# Substitutions in a minibinder against a Lactobacillaceae acylphosphatase

The target is an acylphosphatase from Lactobacillaceae.

Target sequence: MLNYLILVSGRVQGVGFRYFTWQLAKDAGLMGTVRNLDDGRVEIVAQGPAKALRQFLFSIKAGPSPYAKVTKVQVKEQNLADFSSFEITN

Starting binder: NNNEDADDNENEPVIYEFDKDDPKMNPVLMLVIMLAESEDKEAKKLVRRQKRLQRRLQRAKDDPKKRKKIKKKQIKAGKKLQRAKEKLEAAAQ

Predicted complex (target, then binder):
């Protein structure tokens, strides 16, 4: 079990990126959150098995569609937290 | 001997940065993530080296010349990490 703080830069707000992330995380059995930041980035906290997180990260880097353009992804490992679901929080 | 290794702080978080404009680094950073949980002694040593270099890179955020030198070291050391991955995959067949 690992926890990643993931910060996604590019054209990622207002293009369905949070919905894509939420669906991807649910399909992978991951817990956590996704939200827009005031600086234009998307913040993801994702917790789950290491293999699922690596596959999730690959999909986030590739992005959901031509309308969303991921230019940079920052990944920081965090301590495990208590999650019961994966939610969009703003 | 490199005094920058003596300045290393294992409590400093490692931040992996996947940047479209720096494509040679992305495979190296992904290898570090893929092998971070390996029990193989050589893979663990190579991952630890990559994490130290990544922390040095983070501390050099205002020095592009130093950052370029550190990235070259990470890419060079990444070749060993790639070979370690291939050896482990072959042994698992």
């Amino acid at each position: 079990m690992l926890n990643y703080l993931i910060l996604v830069s590019g054209r990622v707000q207002g293009v369905g990126f949070r919905y894509f992330t939420w669906q991807l995380a649910k399909d992978a059995g991951l817990m956590g959150t996704v939200r827009n930041l005031d600086d234009g980035r998307v913040e993801i906290v994702a917790q789950g098995p290491a293999k699922a997180l690596r596959q999730f990260l690959f999909s986030i880097k590739a992005g959901p569609s031509p309308y969303a353009k991921v230019t940079k992804v920052q990944v920081k490992e965090q301590n495990l937290a208590d999650f019961s679901s994966f939610e969009i929080t703003n | 001997n490199n005094n920058e290794d003596a300045d290393d702080n294992e409590n400093e978080p490692v931040i992996y940065e996947f940047d479209k404009d720096d494509p040679k680094m992305n495979p190296v950073l992904m290898l570090v993530i893929m092998l971070a949980e390996s029990e193989d002694k050589e893979a663990k040593k190579l991952v630890r080296r990559q994490k130290r270099l990544q922390r040095r890179l983070q501390r050099a955020k205002d020095d592009p010349k130093k950052r370029k030198k550190i990235k070259k070291k990470q890419i060079k050391a990444g070749k060993k990490l790639q070979r370690a991955k291939e050896k482990l995959e072959a042994a698992a067949q």

All structures and binding outcomes here are computed predictions, and none has been measured.

## Round 1: Phe18→Tyr and Met34→Lys

Binder Phe18, on the first strand, lies against target Lys61, Val73 and Val75, while Met34, in the first helix, contacts target Arg54. Compared with the starting design, this pair of substitutions is predicted to reduce affinity. Tyr18 keeps the backbone hydrogen bond to Val73 but loses Val75, and Lys34 puts a positive charge beside Arg54. Charge repulsion or a hydroxyl in a largely nonpolar site could be responsible.

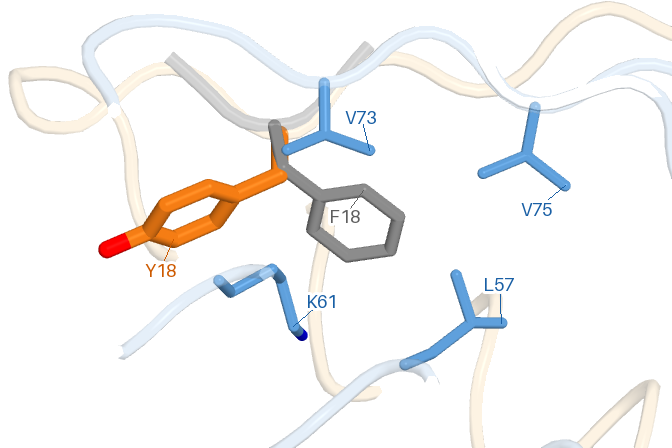
Phe18→Tyr near target Leu57, Lys61, Val73 and Val75, with the old side chain gray, the new one orange and target residues blue. Here and below, any dashes link polar atoms that lie close in one sampled model; the text follows the consensus of the predictions, so the two can differ.

## Round 2: Val14→Trp and Glu17→His

On the same binder strand, Val14 only grazes target Val75, Lys76 and Glu77, and Glu17 forms a salt bridge with target Lys72. Following these substitutions, the target is expected to be bound less well than by the running best. No reliable complex emerges, so the bulk of tryptophan and the loss of the acid remain untested explanations.

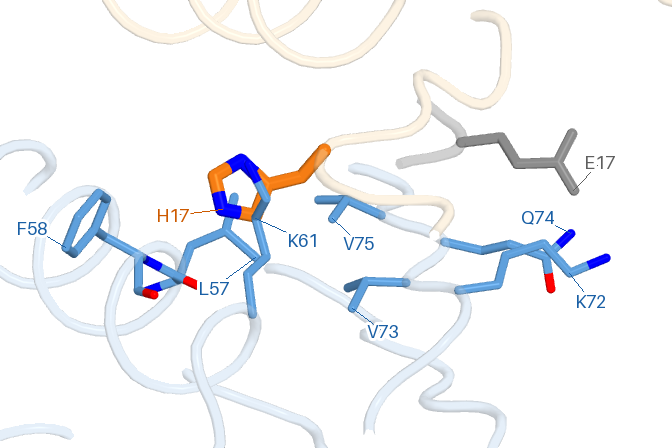
Glu17→His, laid onto the earlier design's pose, near target Lys72, Val73 and Gln74.

## Round 3: Tyr16→Leu and Ile33→Thr

Binder Tyr16 meets target Val75 through both its side chain and a backbone hydrogen bond, and Ile33 rests against Leu57 on the target helix. The substitutions likely leave complex formation about the same, and they are not adopted. Leu16 retains only the backbone bond, Thr33 contacts target Arg54 instead, and binder Phe18 picks up Leu57. These new contacts may offset the losses.

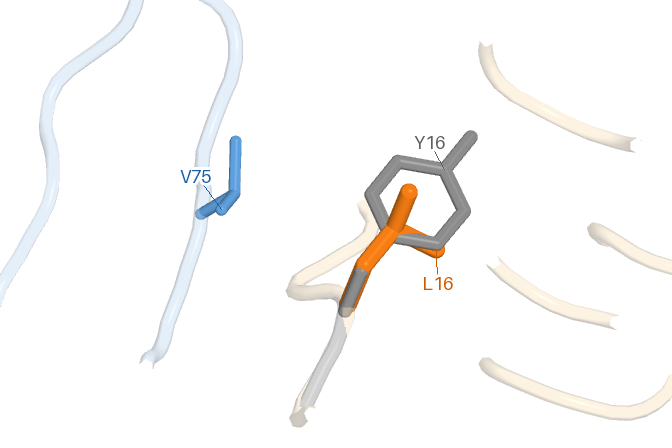
Tyr16→Leu beside target Val75.

## Round 4: Phe18→Ile and Met30→Gln

Binder Phe18 bridges target Lys61, Val73 and Val75, whereas Met30, in the first helix, makes marginal contact with target Leu57 and Lys61. The predicted verdict on this variant is an impaired binder. Its position on the target is uncertain. Branched isoleucine may fill the space less well than a flat ring, although Gln30 could also contribute.

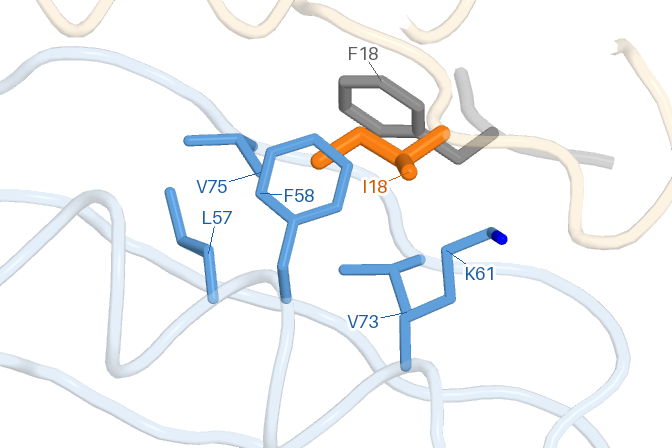
Phe18→Ile among target Leu57, Phe58, Lys61, Val73 and Val75.

## Round 5: Glu17→Gln and Phe18→Leu

These substitutions replace the binder's salt bridge partner for target Lys72 and the adjacent ring that reaches target Lys61, Val73 and Val75. The variant's modelled grip is far looser than that of the running best, with no dependable binding arrangement. Nonpolar character alone may be insufficient at position 18, but the simultaneous loss of charge prevents a firm attribution.

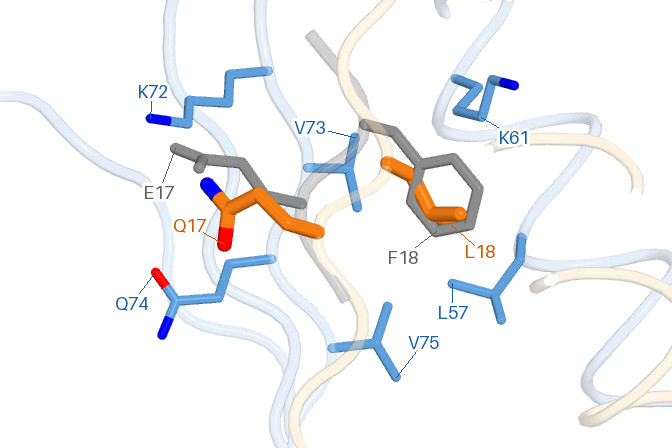
Phe18→Leu and Glu17→Gln near target Leu57, Lys61 and the strand from Lys72 to Val75.

## Round 6: Lys51→Arg and Gln54→Ala

Binder Lys51 and Gln54 sit in the second helix, and neither contacts the target consistently. Compared with the running best, the substitutions are predicted to enhance affinity, and both are carried forward.

Arg51 forms a salt bridge with target Glu77, while Ala54 stays off the interface. Binder Val14 also gains a backbone hydrogen bond and side-chain contact with Glu77. This end of the target strand appears better secured, though the two substitutions are not tested separately.

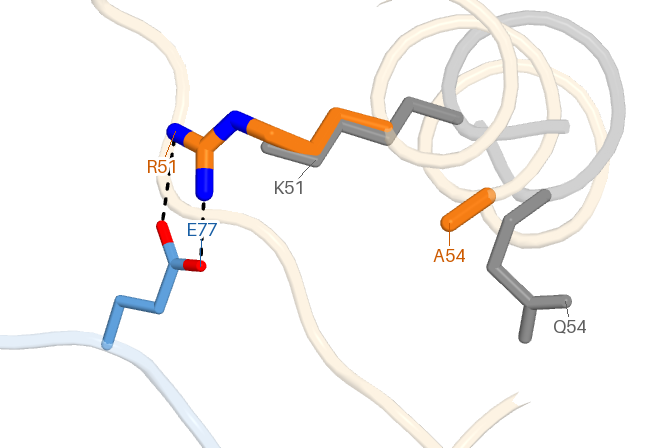
Lys51→Arg and Gln54→Ala with target Glu77.

## Round 7: Phe18→Tyr and Ile33→Glu

In the new running best, binder Phe18 still contacts target Lys61, Val73 and Val75, and Ile33 nestles among target Tyr4, Arg54 and Leu57. Following these substitutions, the target is expected to be bound far worse, and the complex cannot be modelled with confidence. Both add polarity to largely nonpolar contacts, and partly burying a carboxylate may cost more than any attraction to Arg54 repays.

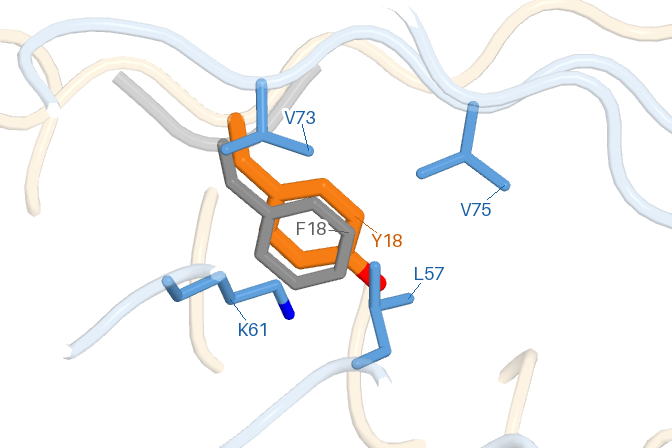
Phe18→Tyr near target Leu57, Lys61, Val73 and Val75.

## Round 8: Ile33→Phe and Ala36→Ser

Binder Ile33 contacts target Tyr4, Arg54 and Leu57, and Ala36, in the following loop, brushes target Leu2 and Tyr4. The pair likely disfavors complex formation strongly. No trustworthy placement is obtained. A phenyl ring may be too large for the site, or serine may suit its nonpolar neighbors poorly.

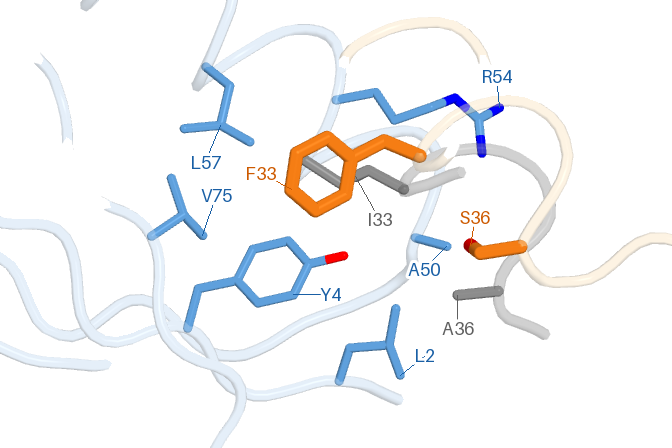
Ile33→Phe and Ala36→Ser near target Leu2, Tyr4, Arg54 and Leu57.

## Round 9: Val14→Thr and Lys20→His

Binder Val14 and the loop residue Lys20 hold opposite ends of the target strand, at Glu77 and Thr71 respectively, through backbone hydrogen bonds and side-chain contacts. The computed verdict is a severely impaired binder.

Both backbone bonds survive. Thr14 loses the side-chain contact with Glu77, while His20 adds contact with target Val70 and hydrogen bonds to the backbone of Lys61 and Val70. These changes do not explain so large a decline.

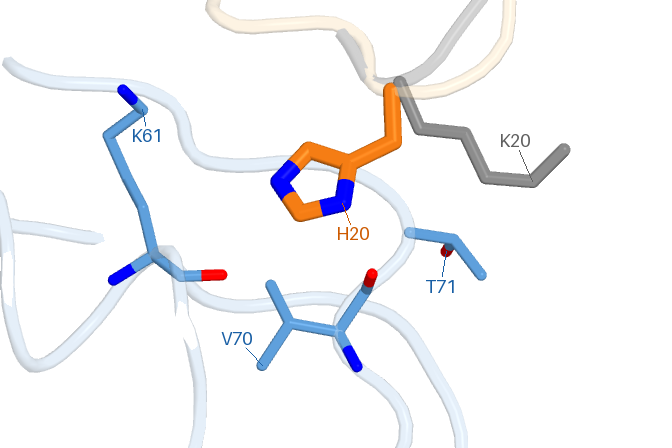
Lys20→His near target Lys61, Val70 and Thr71.

## Round 10: Val14→Leu and Tyr16→Leu

Binder Val14 pairs with target Glu77. Tyr16 contacts Val75 and, in this running best, also leans against Glu77 and hydrogen-bonds to it. The variant's predicted grip is looser than before.

Leu14 loses the backbone bond to Glu77, Leu16 keeps only its backbone bond to Val75, and binder Met30 parts from target Arg54. Release of Glu77 is a plausible cause. Tyr16 lacked that contact in round 3, which may be why Leu16 was tolerated there.

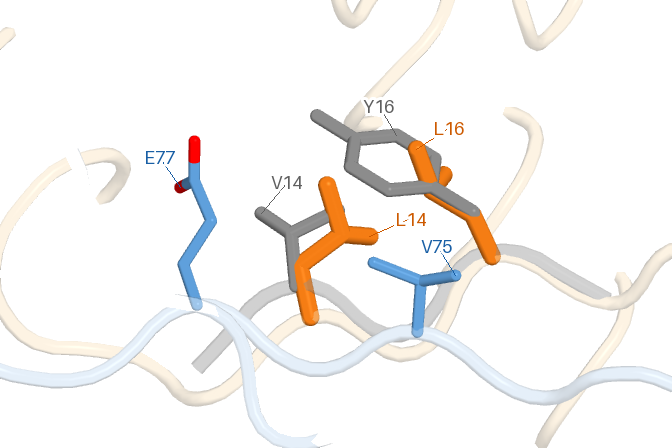
Tyr16→Leu and Val14→Leu beside target Val75 and Glu77.

## Round 11: Glu17→Ala and Glu37→Ser

Binder Glu17 now hydrogen-bonds to target Gln74. Glu37, in the loop after the first helix, contacts target Met1, Leu2 and Ala50 and hydrogen-bonds to the backbone of Met1 and Ala50. Compared with the running best, the substitutions are predicted to reduce affinity sharply, leaving no credible docked structure. Serine is probably too short to replace Glu37, and alanine offers little surface to the target strand.

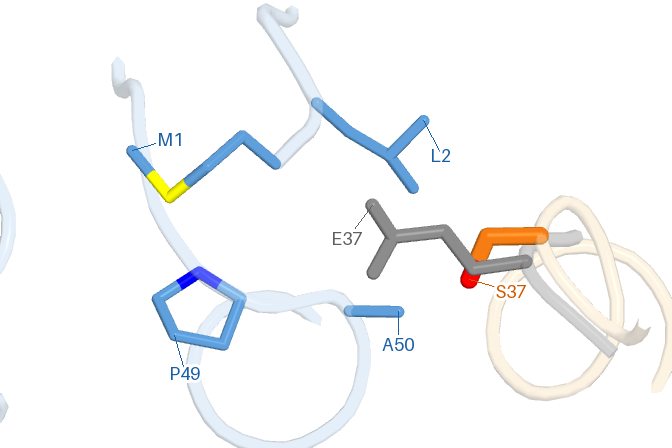
Glu37→Ser near target Met1, Leu2, Pro49 and Ala50.

## Round 12: Glu17→Lys and Phe18→Met

The binder residues replaced here supply the hydrogen bond to target Gln74 and the ring against target Lys61, Val73 and Val75. Following the substitutions, the target is expected to be bound much more weakly. The binding geometry is unresolved, but Lys17 could repel target Lys72, and flexible methionine may be a poor replacement for a rigid ring.

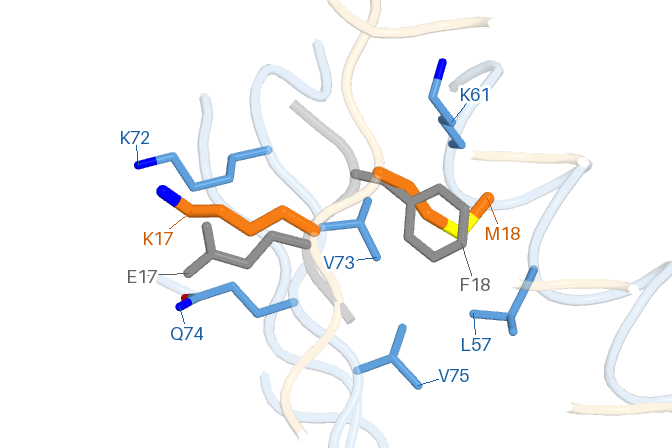
Phe18→Met and Glu17→Lys near target Leu57, Lys61 and the strand from Lys72 to Val75.

## Round 13: Tyr16→Leu and Ala36→Leu

Binder Tyr16 engages target Val75 and Glu77, while Ala36 sits at the fringe of target Leu2 and Tyr4. This combination likely disfavors complex formation by a wide margin, and no convincing complex is found. Leu16 cannot reproduce the tyrosine's hydrogen bond to Glu77, and Leu36 may crowd the target.

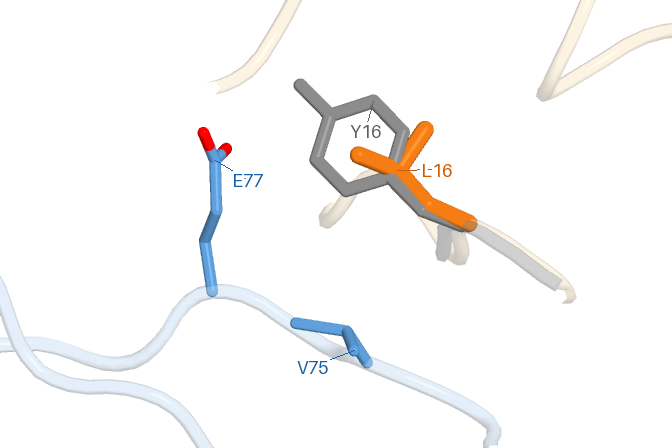
Tyr16→Leu beside target Val75 and Glu77.

## Round 14: Glu17→Val and Met30→Arg

Binder Glu17 hydrogen-bonds to target Gln74, and Met30 lies against Arg54 and Leu57 on the target helix. The predicted verdict is an improved binder, which becomes the running best.

Val17 contacts Lys72 and Gln74, and Arg30 contacts target Phe58. Binder Asp19 and Met34 gain contacts with Lys72 and Phe58 respectively. Meanwhile, binder Val14 loses side-chain contact with Glu77, Ile33 leaves Tyr4, and Glu37 loses its hydrogen bond to Met1. Valine favors strand structure and may sit well against the aliphatic parts of Lys72 and Gln74, although Arg30 may share the credit.

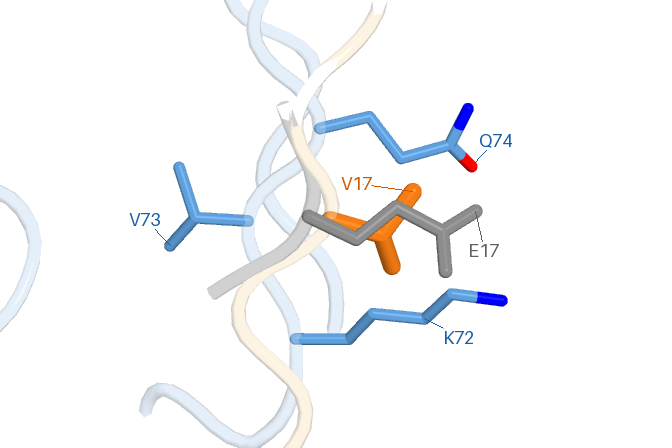
Glu17→Val opposite target Lys72, Val73 and Gln74.

## Round 15: Ile15→Asn and Ile33→Glu

Binder Ile15, on the strand, contacts target Lys76, and Ile33 contacts target Arg54 and Leu57. The variant's computed grip is much looser than before, and its orientation is uncertain. As in round 7, a charge beside Leu57 is a plausible liability. Asparagine's low strand propensity may add to it.

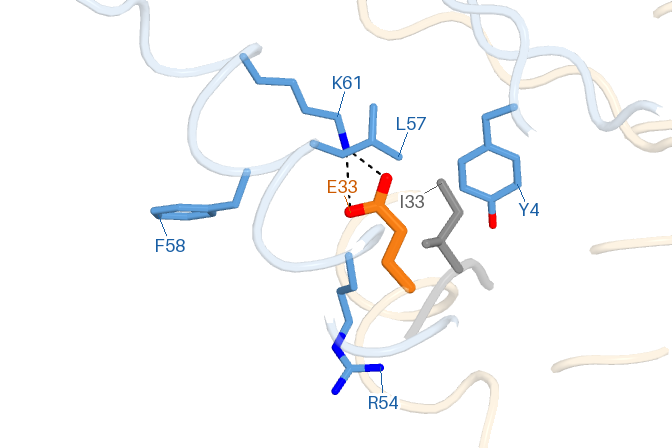
Ile33→Glu near target Tyr4, Arg54, Leu57, Phe58 and Lys61.

## Round 16: Ile15→Thr and Asn26→Asp

Binder Ile15 rests against target Lys76, and Asn26, in the first helix, makes only faint contact with target Lys61. Compared with the running best, the substitutions are predicted to enhance affinity, and both are retained.

Asp26 forms a salt bridge with Lys61. Thr15 only skims the target strand, and binder Tyr16 loses side-chain contact with Val75. The new charge pair is the likeliest source of the gain, while threonine keeps the branched shape that suits a strand.

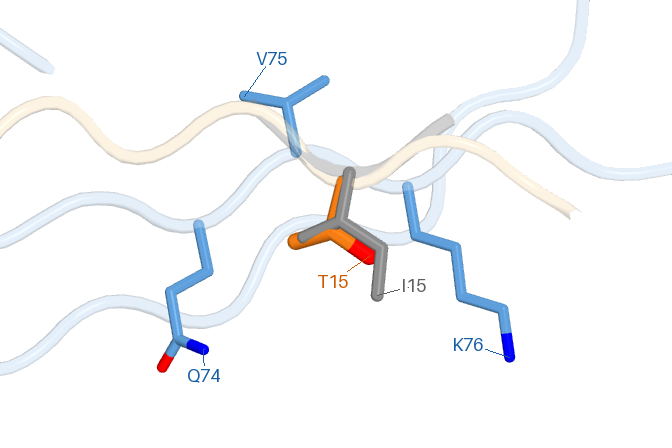
Ile15→Thr near target Gln74, Val75 and Lys76.

## Round 17: Arg30→Gly and Arg51→Lys

Binder Arg30 contacts target Phe58, and Arg51 forms the salt bridge with target Glu77. Following these substitutions, the target is expected to be bound better than by the running best, so both are kept.

Gly30 has little contact with target Arg54 or Phe58. Lys51 maintains the salt bridge, which lysine did not make in the starting design. Binder Val14 strengthens its contact with Glu77 through packing and a further hydrogen bond, and Tyr16 regains Val75. Removing a long, positive side chain near Arg54 and Lys61 may let the binder settle more closely, but neither substitution is isolated.

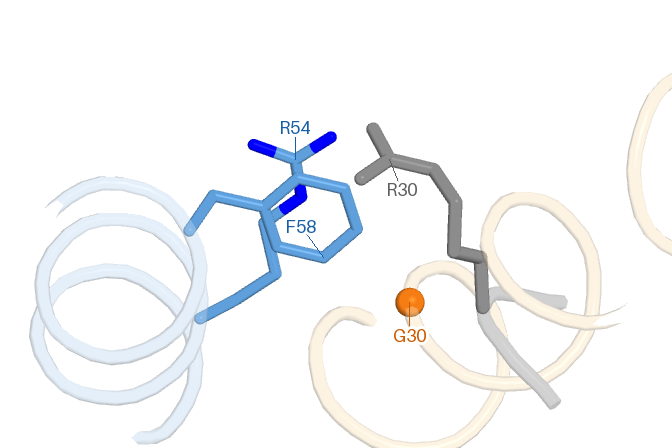
Arg30→Gly near target Arg54 and Phe58.

## The final design

The round 17 variant is the best overall, with a confidently modelled interface and far better predicted binding than the start. Its net substitutions are Ile15→Thr, Glu17→Val, Asn26→Asp, Met30→Gly and Gln54→Ala.

Final binder: NNNEDADDNENEPVTYVFDKDDPKMDPVLGLVIMLAESEDKEAKKLVRRQKRLARRLQRAKDDPKKRKKIKKKQIKAGKKLQRAKEKLEAAAQ

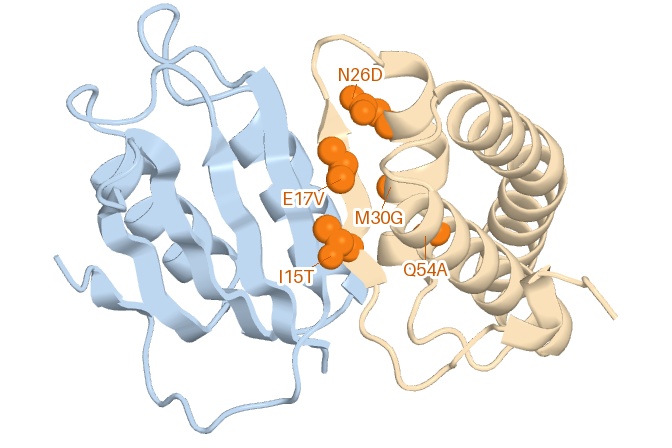
The final complex, with the target pale blue, the binder pale orange and side chains that differ from the start as orange spheres.

## What the target wants from a binder

The predictions favor a binder strand paired with the target strand from Thr71 to Glu77, through backbone hydrogen bonds from binder positions 14, 16, 18 and 20. Phenylalanine is preferred at 18, where it finally contacts target Phe58, Lys61 and Val75. Every variant replacing it scores a weaker predicted interaction, though each carries another substitution. Valine suits 14 and 17, and tyrosine at 16 serves both Val75 and Glu77.

Against the target helix, the models favor a medium-sized side chain at binder 33, such as isoleucine, and methionine at 34, while glycine suffices at 30. Around these, they favor an acid at 26 for target Lys61, a base at 51 for target Glu77, and glutamate at 37 to reach the backbone of target Met1 and Ala50.

Because substitutions come in pairs, the features to avoid are inferences: charge or a large ring at binder 33, larger side chains at 14 and 36, a shortened side chain at 37, and lysine at 17 or 34, where it faces the target's own basic residues.